# A nanobody against a winged helix-turn-helix regulator

A methionine near the end of a helix sits in the middle of this site, with several binder side chains gathered around it. It belongs to the target, a winged helix-turn-helix transcriptional regulator from Bacteroidota, and the binder is a nanobody. All structures and binding outcomes described here are computed, not measured.

Target sequence: MSNVKFVEPVNDPVKAKNDPVNDQVNDSVKSKILQHLKQNPKANYRELADKTGFSTATIKRHIQELKKMRIIERIGSDKTGYWKIVD

Starting nanobody: EVQLVESGGGLVQPGGSLRLSCAASGRTFSNQSVGWFRQAPGKGRELVASITRNGGRTYYPDSVEGRFTISRDNAKRMVYLQMNSLRAEDTAVYYCAAPAVSPSGTLRFYWGQGTQVTVSS

The two are predicted to dock like this:
Amino acid sequence: MSNVKFVEPVNDPVKAKNDPVNDQVNDSVKSKILQHLKQNPKANYRELADKTGFSTATIKRHIQELKKMRIIERIGSDKTGYWKIVD
Amino acid sequence: EVQLVESGGGLVQPGGSLRLSCAASGRTFSNQSVGWFRQAPGKGRELVASITRNGGRTYYPDSVEGRFTISRDNAKRMVYLQMNSLRAEDTAVYYCAAPAVSPSGTLRFYWGQGTQVTVSS
């Protein structure tokens, strides 16, 4: 286990795959995580799991993918820090 | 609203080098992190480099660390991937991608069309 995997690319093409669920919501898990982090940047994995309905393992995996893509970063320590959405 | 176009792929011998380019058009390119991904036949896409919007932080998986270098020139709206010491397992289609997070927190990726890199003896 361990590989960073992303859903199918979305390259905003004109009407090519406007609405297959895969293309439109290809990171709905990450979107839900980001939405909660905007409200609570100090949320831990369990809080995120509770709020999103995903397992803590799923939350952890997607957080690591978001970090590796530099979409979020950890500010401060693992215990007392917070997640910043880098936009 | 961001369009990405990769270039610089080609055929190269093991141990060789290639420099990939990703040209961006559209709004606010400098406000986005960028990643390079690759996809070998029959496999999923894997991230091989990423860089923050200001270039201050990068990421590489162990498989390419020390061999690949991502950089960006925001004035030219370009992102580059310097690939050195290429190996057969680096053979793949390489894509650049930029994430966008809406004010509501919705994440969308913008992808280029890809450029083929083939490493063969």

Numbering runs sequentially along each chain, without an antibody scheme. The methionine is target M69, initially touched by the binder's framework, CDR2 and CDR3. CDR3 also reaches target K30, S31 and L34 on another helix. Each step changes the baseline, the best design so far, and is compared with it.

## Y59S + L107H

The calculation strongly disfavors Y59S + L107H. Binder Y59 in CDR2 rests on target K68, while L107 in CDR3 lies against target K30, L34 and I71. The variant cannot be placed reliably. Either shrinking the tyrosine or putting a polar ring in a greasy patch could be responsible, and both changes are dropped.

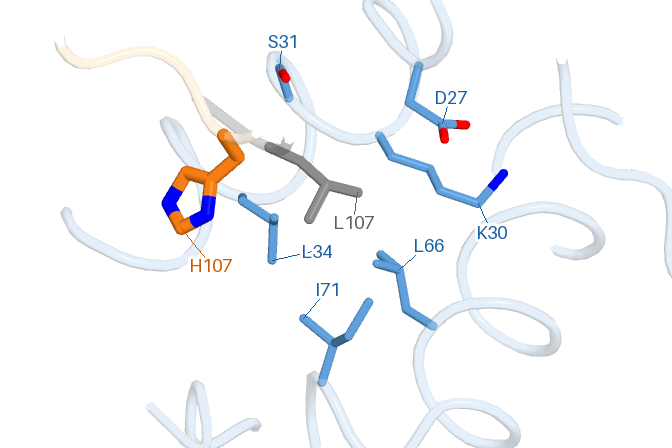
L107H is overlaid on the earlier pose near target K30, L34 and I71, with the old side chain gray, the new one orange and the target blue. Here and below, any dashes link polar atoms that lie close in one sampled model; the discussion ignores those that don't recur across predictions.

## S33N

S33N is neither favored nor disfavored. In CDR1, serine hydrogen-bonds to the backbone of target M69, and the longer asparagine reaches that of R70 too. Binder F109 meanwhile loses touch with target I71, which may offset the gain. The baseline stays.

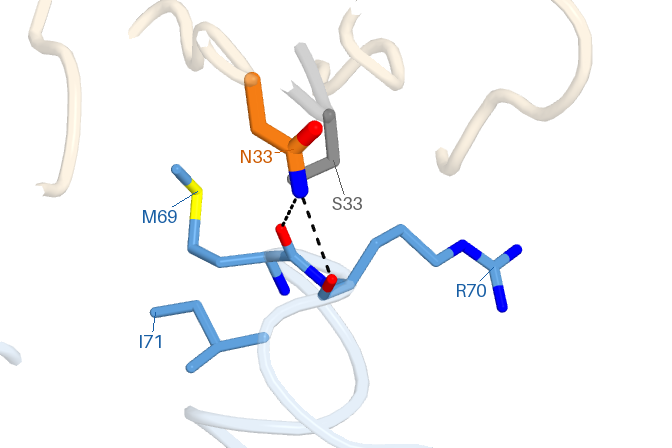
S33N is shown with target M69, R70 and I71.

## S104P + G105E

S104P + G105E is disfavored by the calculation. Both original CDR3 residues only graze the target. Proline's backbone now bonds to target Q35, and glutamate lies on L34, Q35 and K38. A charge beside leucine or a stiffened loop may cost more than these contacts return. Neither change is kept.

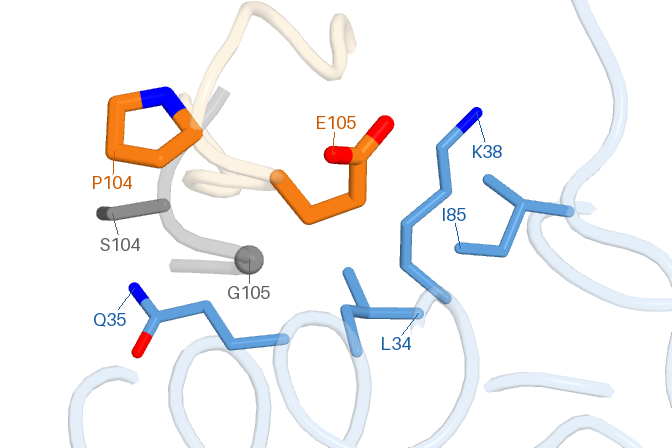
S104P and G105E appear with target L34, Q35, K38 and I85.

## G105L

The calculation favors G105L, which becomes the baseline. Where glycine offered no side chain, leucine covers target L34, Q35, K38 and I85, and the backbone of binder S104 gains a bond to Q35. Burying the nonpolar surface of L34 and I85 plausibly explains the gain.

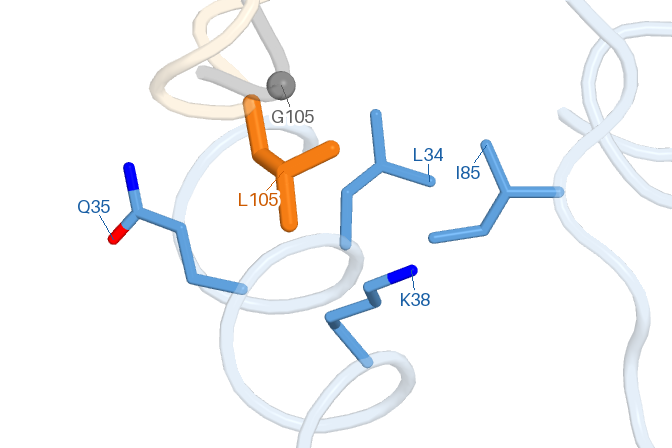
G105L is drawn among target L34, Q35, K38 and I85.

## S33N + T106D

S33N + T106D is favored, and both changes carry forward. Asparagine again bonds to the backbone of target M69 and R70. In CDR3, aspartate hydrogen-bonds to target Q35, which threonine only brushed. S33N was neutral earlier, pointing toward the aspartate, but that was on another baseline, so the credit remains uncertain.

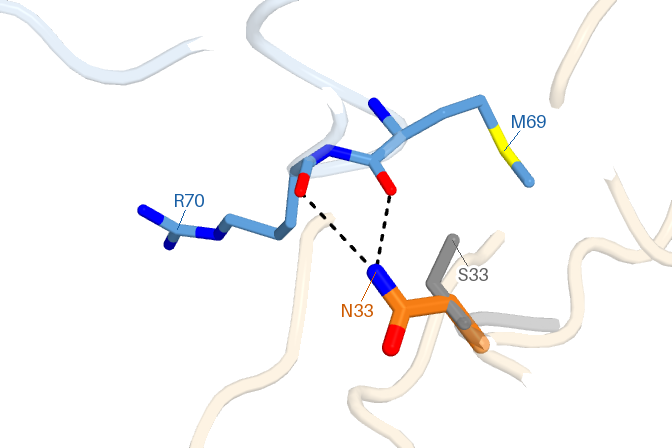
S33N is shown beside target M69 and R70.

## Q32H + P99A + L107I

Q32H + P99A + L107I comes out favored and becomes the baseline. Position 32 in CDR1 makes no lasting contact either way. In CDR3, alanine largely withdraws from target M69 and I71. Isoleucine keeps leucine's contacts with target K30, S31 and I71, adds L34 and gives up a backbone bond to D27.

The pose shifts, bringing binder F37 against target E65 and binder R45 into a salt bridge with target D23. The benefit may lie in this reseating, which cannot be assigned to one change.

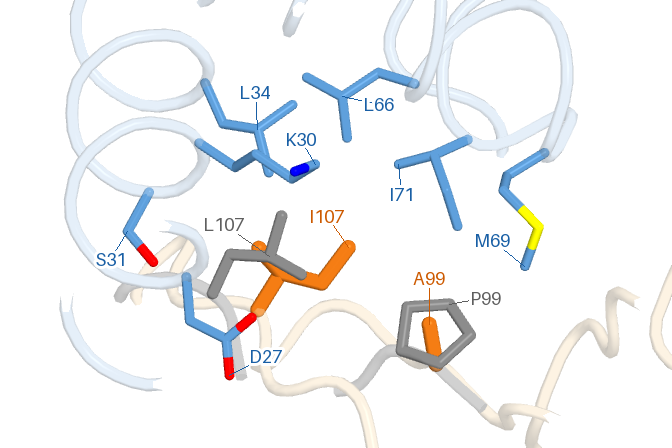
L107I and P99A appear near target K30, L34, M69 and I71, with the old binder overlaid on the new pose.

## R53K + L105G + D106T

The calculation is indifferent to R53K + L105G + D106T, so the baseline holds. Lysine in CDR2 loses arginine's bond to the backbone of target D87, glycine gives up leucine's packing, and threonine loses the bond to target Q35. New backbone bonds from binder P103 and S104 to target K38 and Q35 may compensate. The earlier gains seem to depend on context.

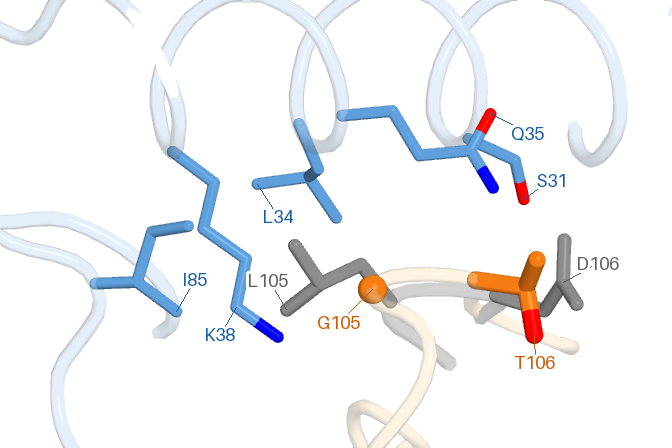
L105G and D106T are drawn with target S31, L34, Q35, K38 and I85.

## Y59L + V101I + F109K

Y59L + V101I + F109K is heavily disfavored and is discarded. In the baseline, Y59 touches target K68, V101 in CDR3 touches L34 and I71, and F109, also in CDR3, lies across D27, K30 and M69. No dependable pose emerges for the variant. Swapping an aromatic ring for a positive charge near K30 is one suspect among the changes.

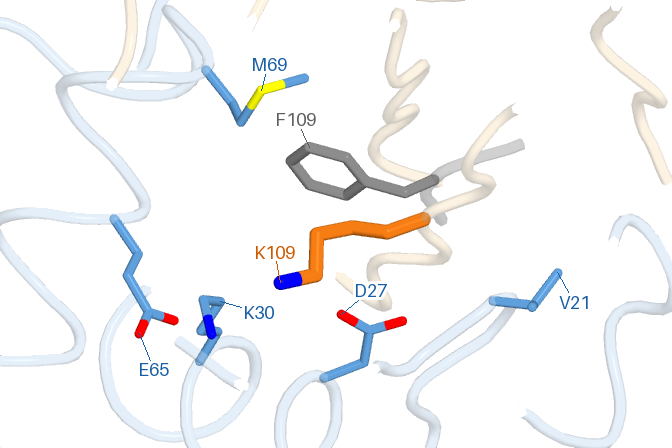
F109K is shown with target D27, K30, E65 and M69.

## S104D + L105F

S104D + L105F leaves the prediction about level, and the baseline stands. Aspartate, like serine, scarcely reaches target Q35. Phenylalanine covers the same L34, Q35, K38 and I85 patch as leucine, though without the backbone bond to Q35. The patch apparently accepts a larger hydrophobe without rewarding it.

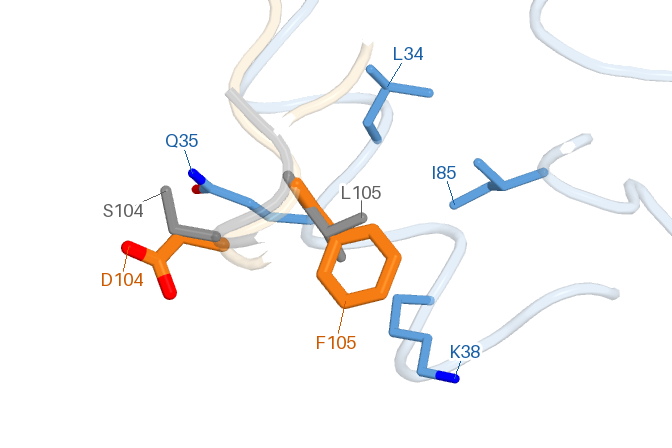
S104D and L105F appear beside target L34, Q35, K38 and I85.

## S50T + L105Y + F109W

The calculation disfavors S50T + L105Y + F109W, and none is retained. Threonine in CDR2 keeps serine's bond to the backbone of target K68 and extends its packing from M69 to K68 and R70. Tyrosine adds a hydrogen bond to target K38, and tryptophan pairs its backbone with target V25. However, the pose shifts and the framework loses target E65 and D23, so the added bulk may unseat the binder.

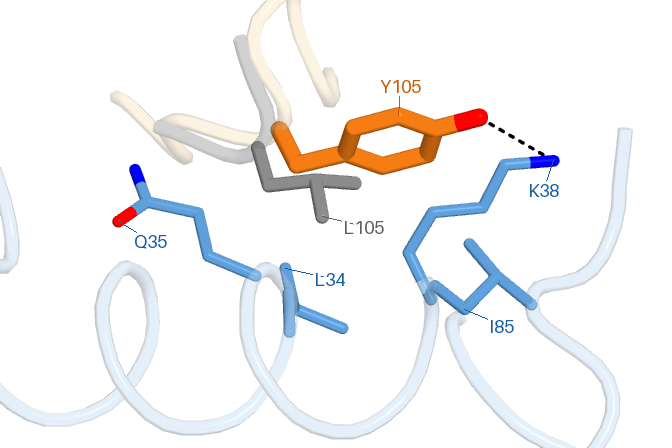
L105Y is drawn with target L34, Q35, K38 and I85, with the old binder overlaid on the new pose.

## T52S + F109Y

T52S + F109Y is disfavored, leaving the baseline in place. Serine in CDR2 loses threonine's contact with target R70. Tyrosine hydrogen-bonds to target E65 but no longer rests on D27 or M69, and the shifted pose breaks the salt bridge to D23. The new polar bond may be a poor trade for that packing.

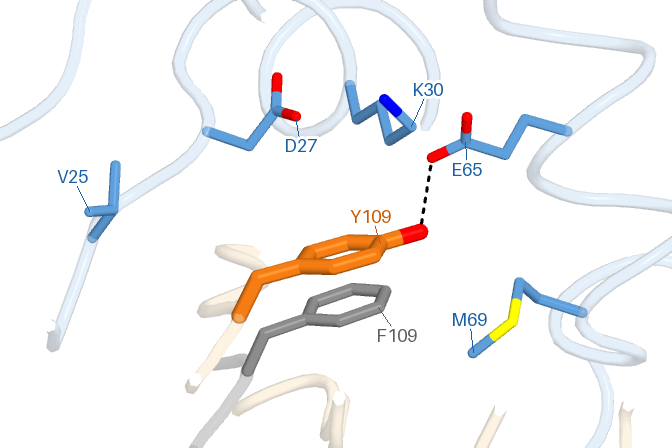
F109Y is shown among target V25, D27, K30, E65 and M69.

## R53P

R53P draws no preference from the calculation and is not adopted. Proline removes arginine's hydrogen bond to the backbone of target D87 and makes no stable contact of its own. That bond therefore seems dispensable, as exposed hydrogen bonds competing with water often are.

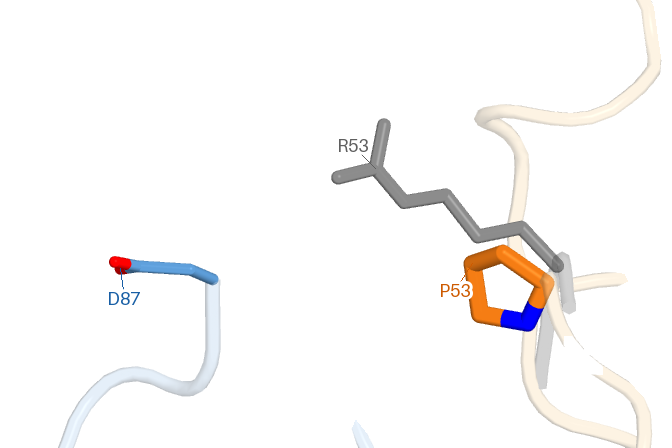
R53P is drawn with target D87.

## S50T + T58I + D106S

S50T + T58I + D106S is disfavored by the calculation and set aside. Threonine 50 again adds contact with target R70, but position 58 in CDR2 loses its backbone bond to R70, and serine 106 loses the bond to target Q35. The pose moves, and the framework contacts with target E65 and D23 disappear. Both S50T variants share that loss, although neither isolates the change.

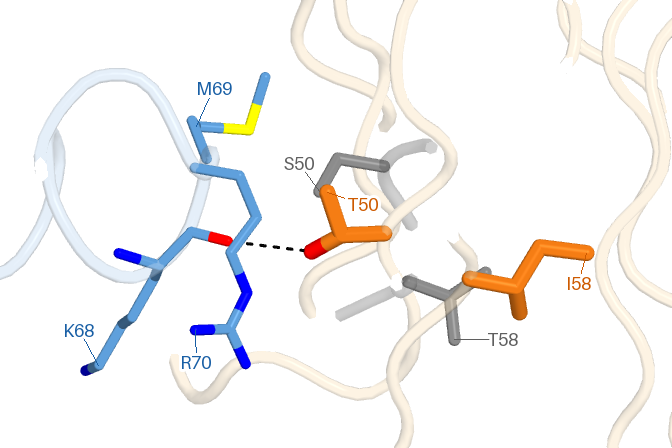
S50T and T58I appear with target K68, M69 and R70.

## V34Q + L105M + R108K

With V34Q + L105M + R108K the outcome is essentially unchanged, as is the baseline. Binder positions 34 in CDR1 and 108 in CDR3 only skim target M69 and D27 respectively, before and after. Methionine covers the same patch as leucine, again suggesting that its exact shape matters little.

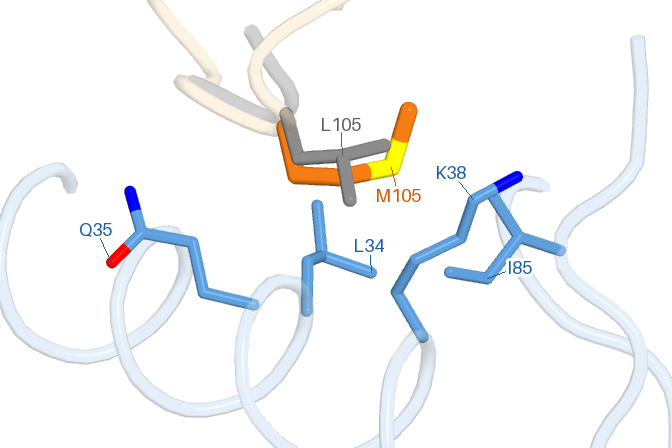
L105M is shown against target L34, Q35, K38 and I85.

## Y59D + A99V + R108W

The calculation disfavors Y59D + A99V + R108W, so the baseline remains. Aspartate keeps the contact with target K68 and forms a salt bridge with R70. Valine restores packing on target M69 and I71, and tryptophan reaches Q24, V25 and N26. Yet in the shifted pose, binder N33 loses target R70 and I71, and F37 loses E65. The new contacts may come at the expense of better ones.

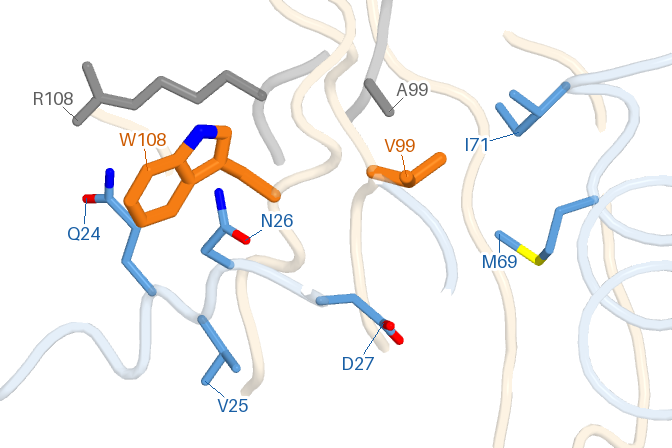
R108W and A99V are drawn with target Q24, V25, N26, M69 and I71.

## L105P

L105P is strongly disfavored and is not kept. Leucine's packing on target L34, Q35, K38 and I85 vanishes, and the binder takes a different pose. Because glycine was tolerated here, lost packing is unlikely to be the whole cause. Proline's rigid backbone probably distorts the loop.

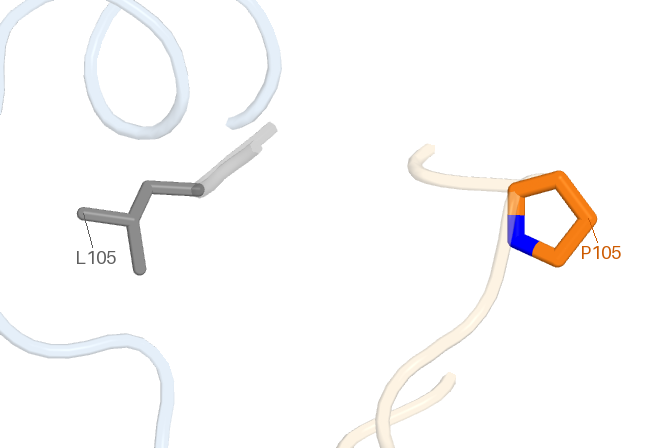
L105P is shown with the old binder overlaid on the new pose and no target residue close enough to draw.

## R53D + I107M + F109L

The calculation strongly disfavors R53D + I107M + F109L, and the baseline survives. With no trustworthy pose, there are no new contacts to inspect. The arginine's bond to target D87 already looked expendable, so suspicion falls on replacing I107 and F109, which together cover target D27, K30, L34, M69 and I71. Repulsion between the new aspartate and D87 is also possible.

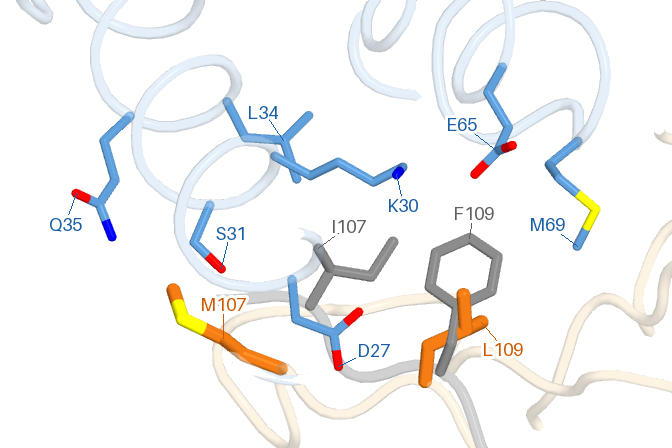
I107M and F109L are overlaid on the earlier pose near target D27, K30, L34 and M69.

## F109M

F109M is sharply disfavored and is dropped. Methionine loses the ring's packing on target D27, K30 and M69, pairing its backbone with V25 instead. As the pose shifts, binder R45 trades target D23 for E65 and approaches the like charges of K30 and R61. A flexible chain apparently cannot replace the flat ring.

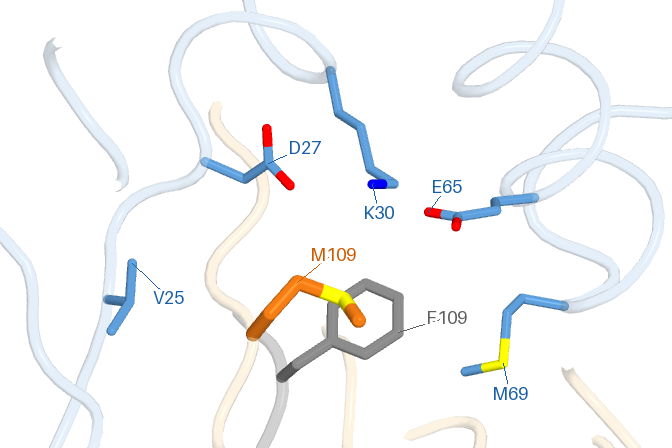
F109M appears with target V25, D27, K30, E65 and M69.

## I107Q

I107Q is strongly disfavored by the calculation and is not carried forward. Isoleucine sits among target K30, L34 and I71, with its backbone bonded to S31. Glutamine ends up against L34, K38 and I85 in a different pose. A polar amide probably suits the original nonpolar pocket poorly.

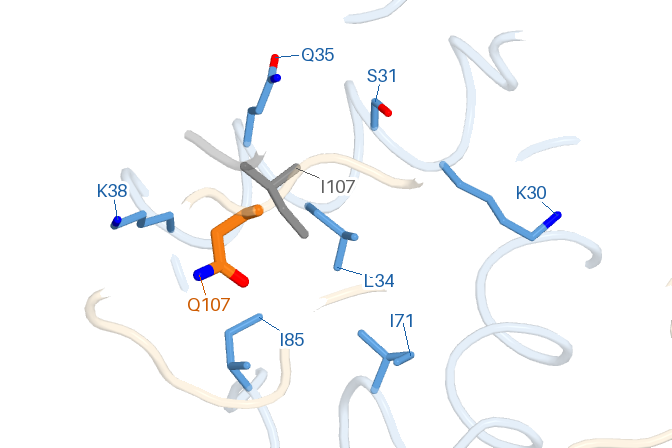
I107Q is drawn with target K30, S31, L34, K38, I71 and I85.

## The final design

The best design overall carries Q32H + S33N + P99A + G105L + T106D + L107I. The calculation strongly favors it over the start and predicts its interface with confidence.

Final sequence: EVQLVESGGGLVQPGGSLRLSCAASGRTFSNHNVGWFRQAPGKGRELVASITRNGGRTYYPDSVEGRFTISRDNAKRMVYLQMNSLRAEDTAVYYCAAAAVSPSLDIRFYWGQGTQVTVSS

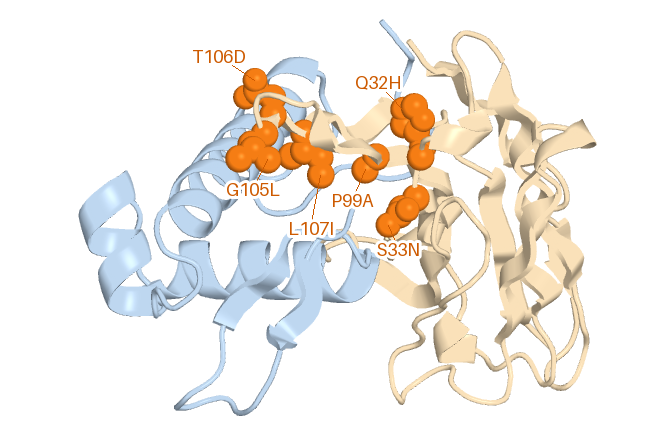
The whole final complex shows the target in pale blue, the binder in pale orange and the changed side chains as orange spheres.

## What this target wants

The predictions favor an interface carried by binder positions 107 and 109. Position 107 suits a branched hydrophobe, isoleucine or leucine, against target K30, L34 and I71. Position 109 suits phenylalanine across target D27, K30 and M69. Every variant replacing it is disfavored, though only methionine was tried alone.

Position 105 is more forgiving, with leucine, phenylalanine or methionine covering target L34 and I85. The favored design also has aspartate at 106 for target Q35, and small polar residues at 33 and 50 for the backbone from K68 to R70. Positions 53 and 108 appear to contribute little.

The predictions argue against proline at 105, polar side chains at 107, and added contacts that pull the framework away from target D23 and E65.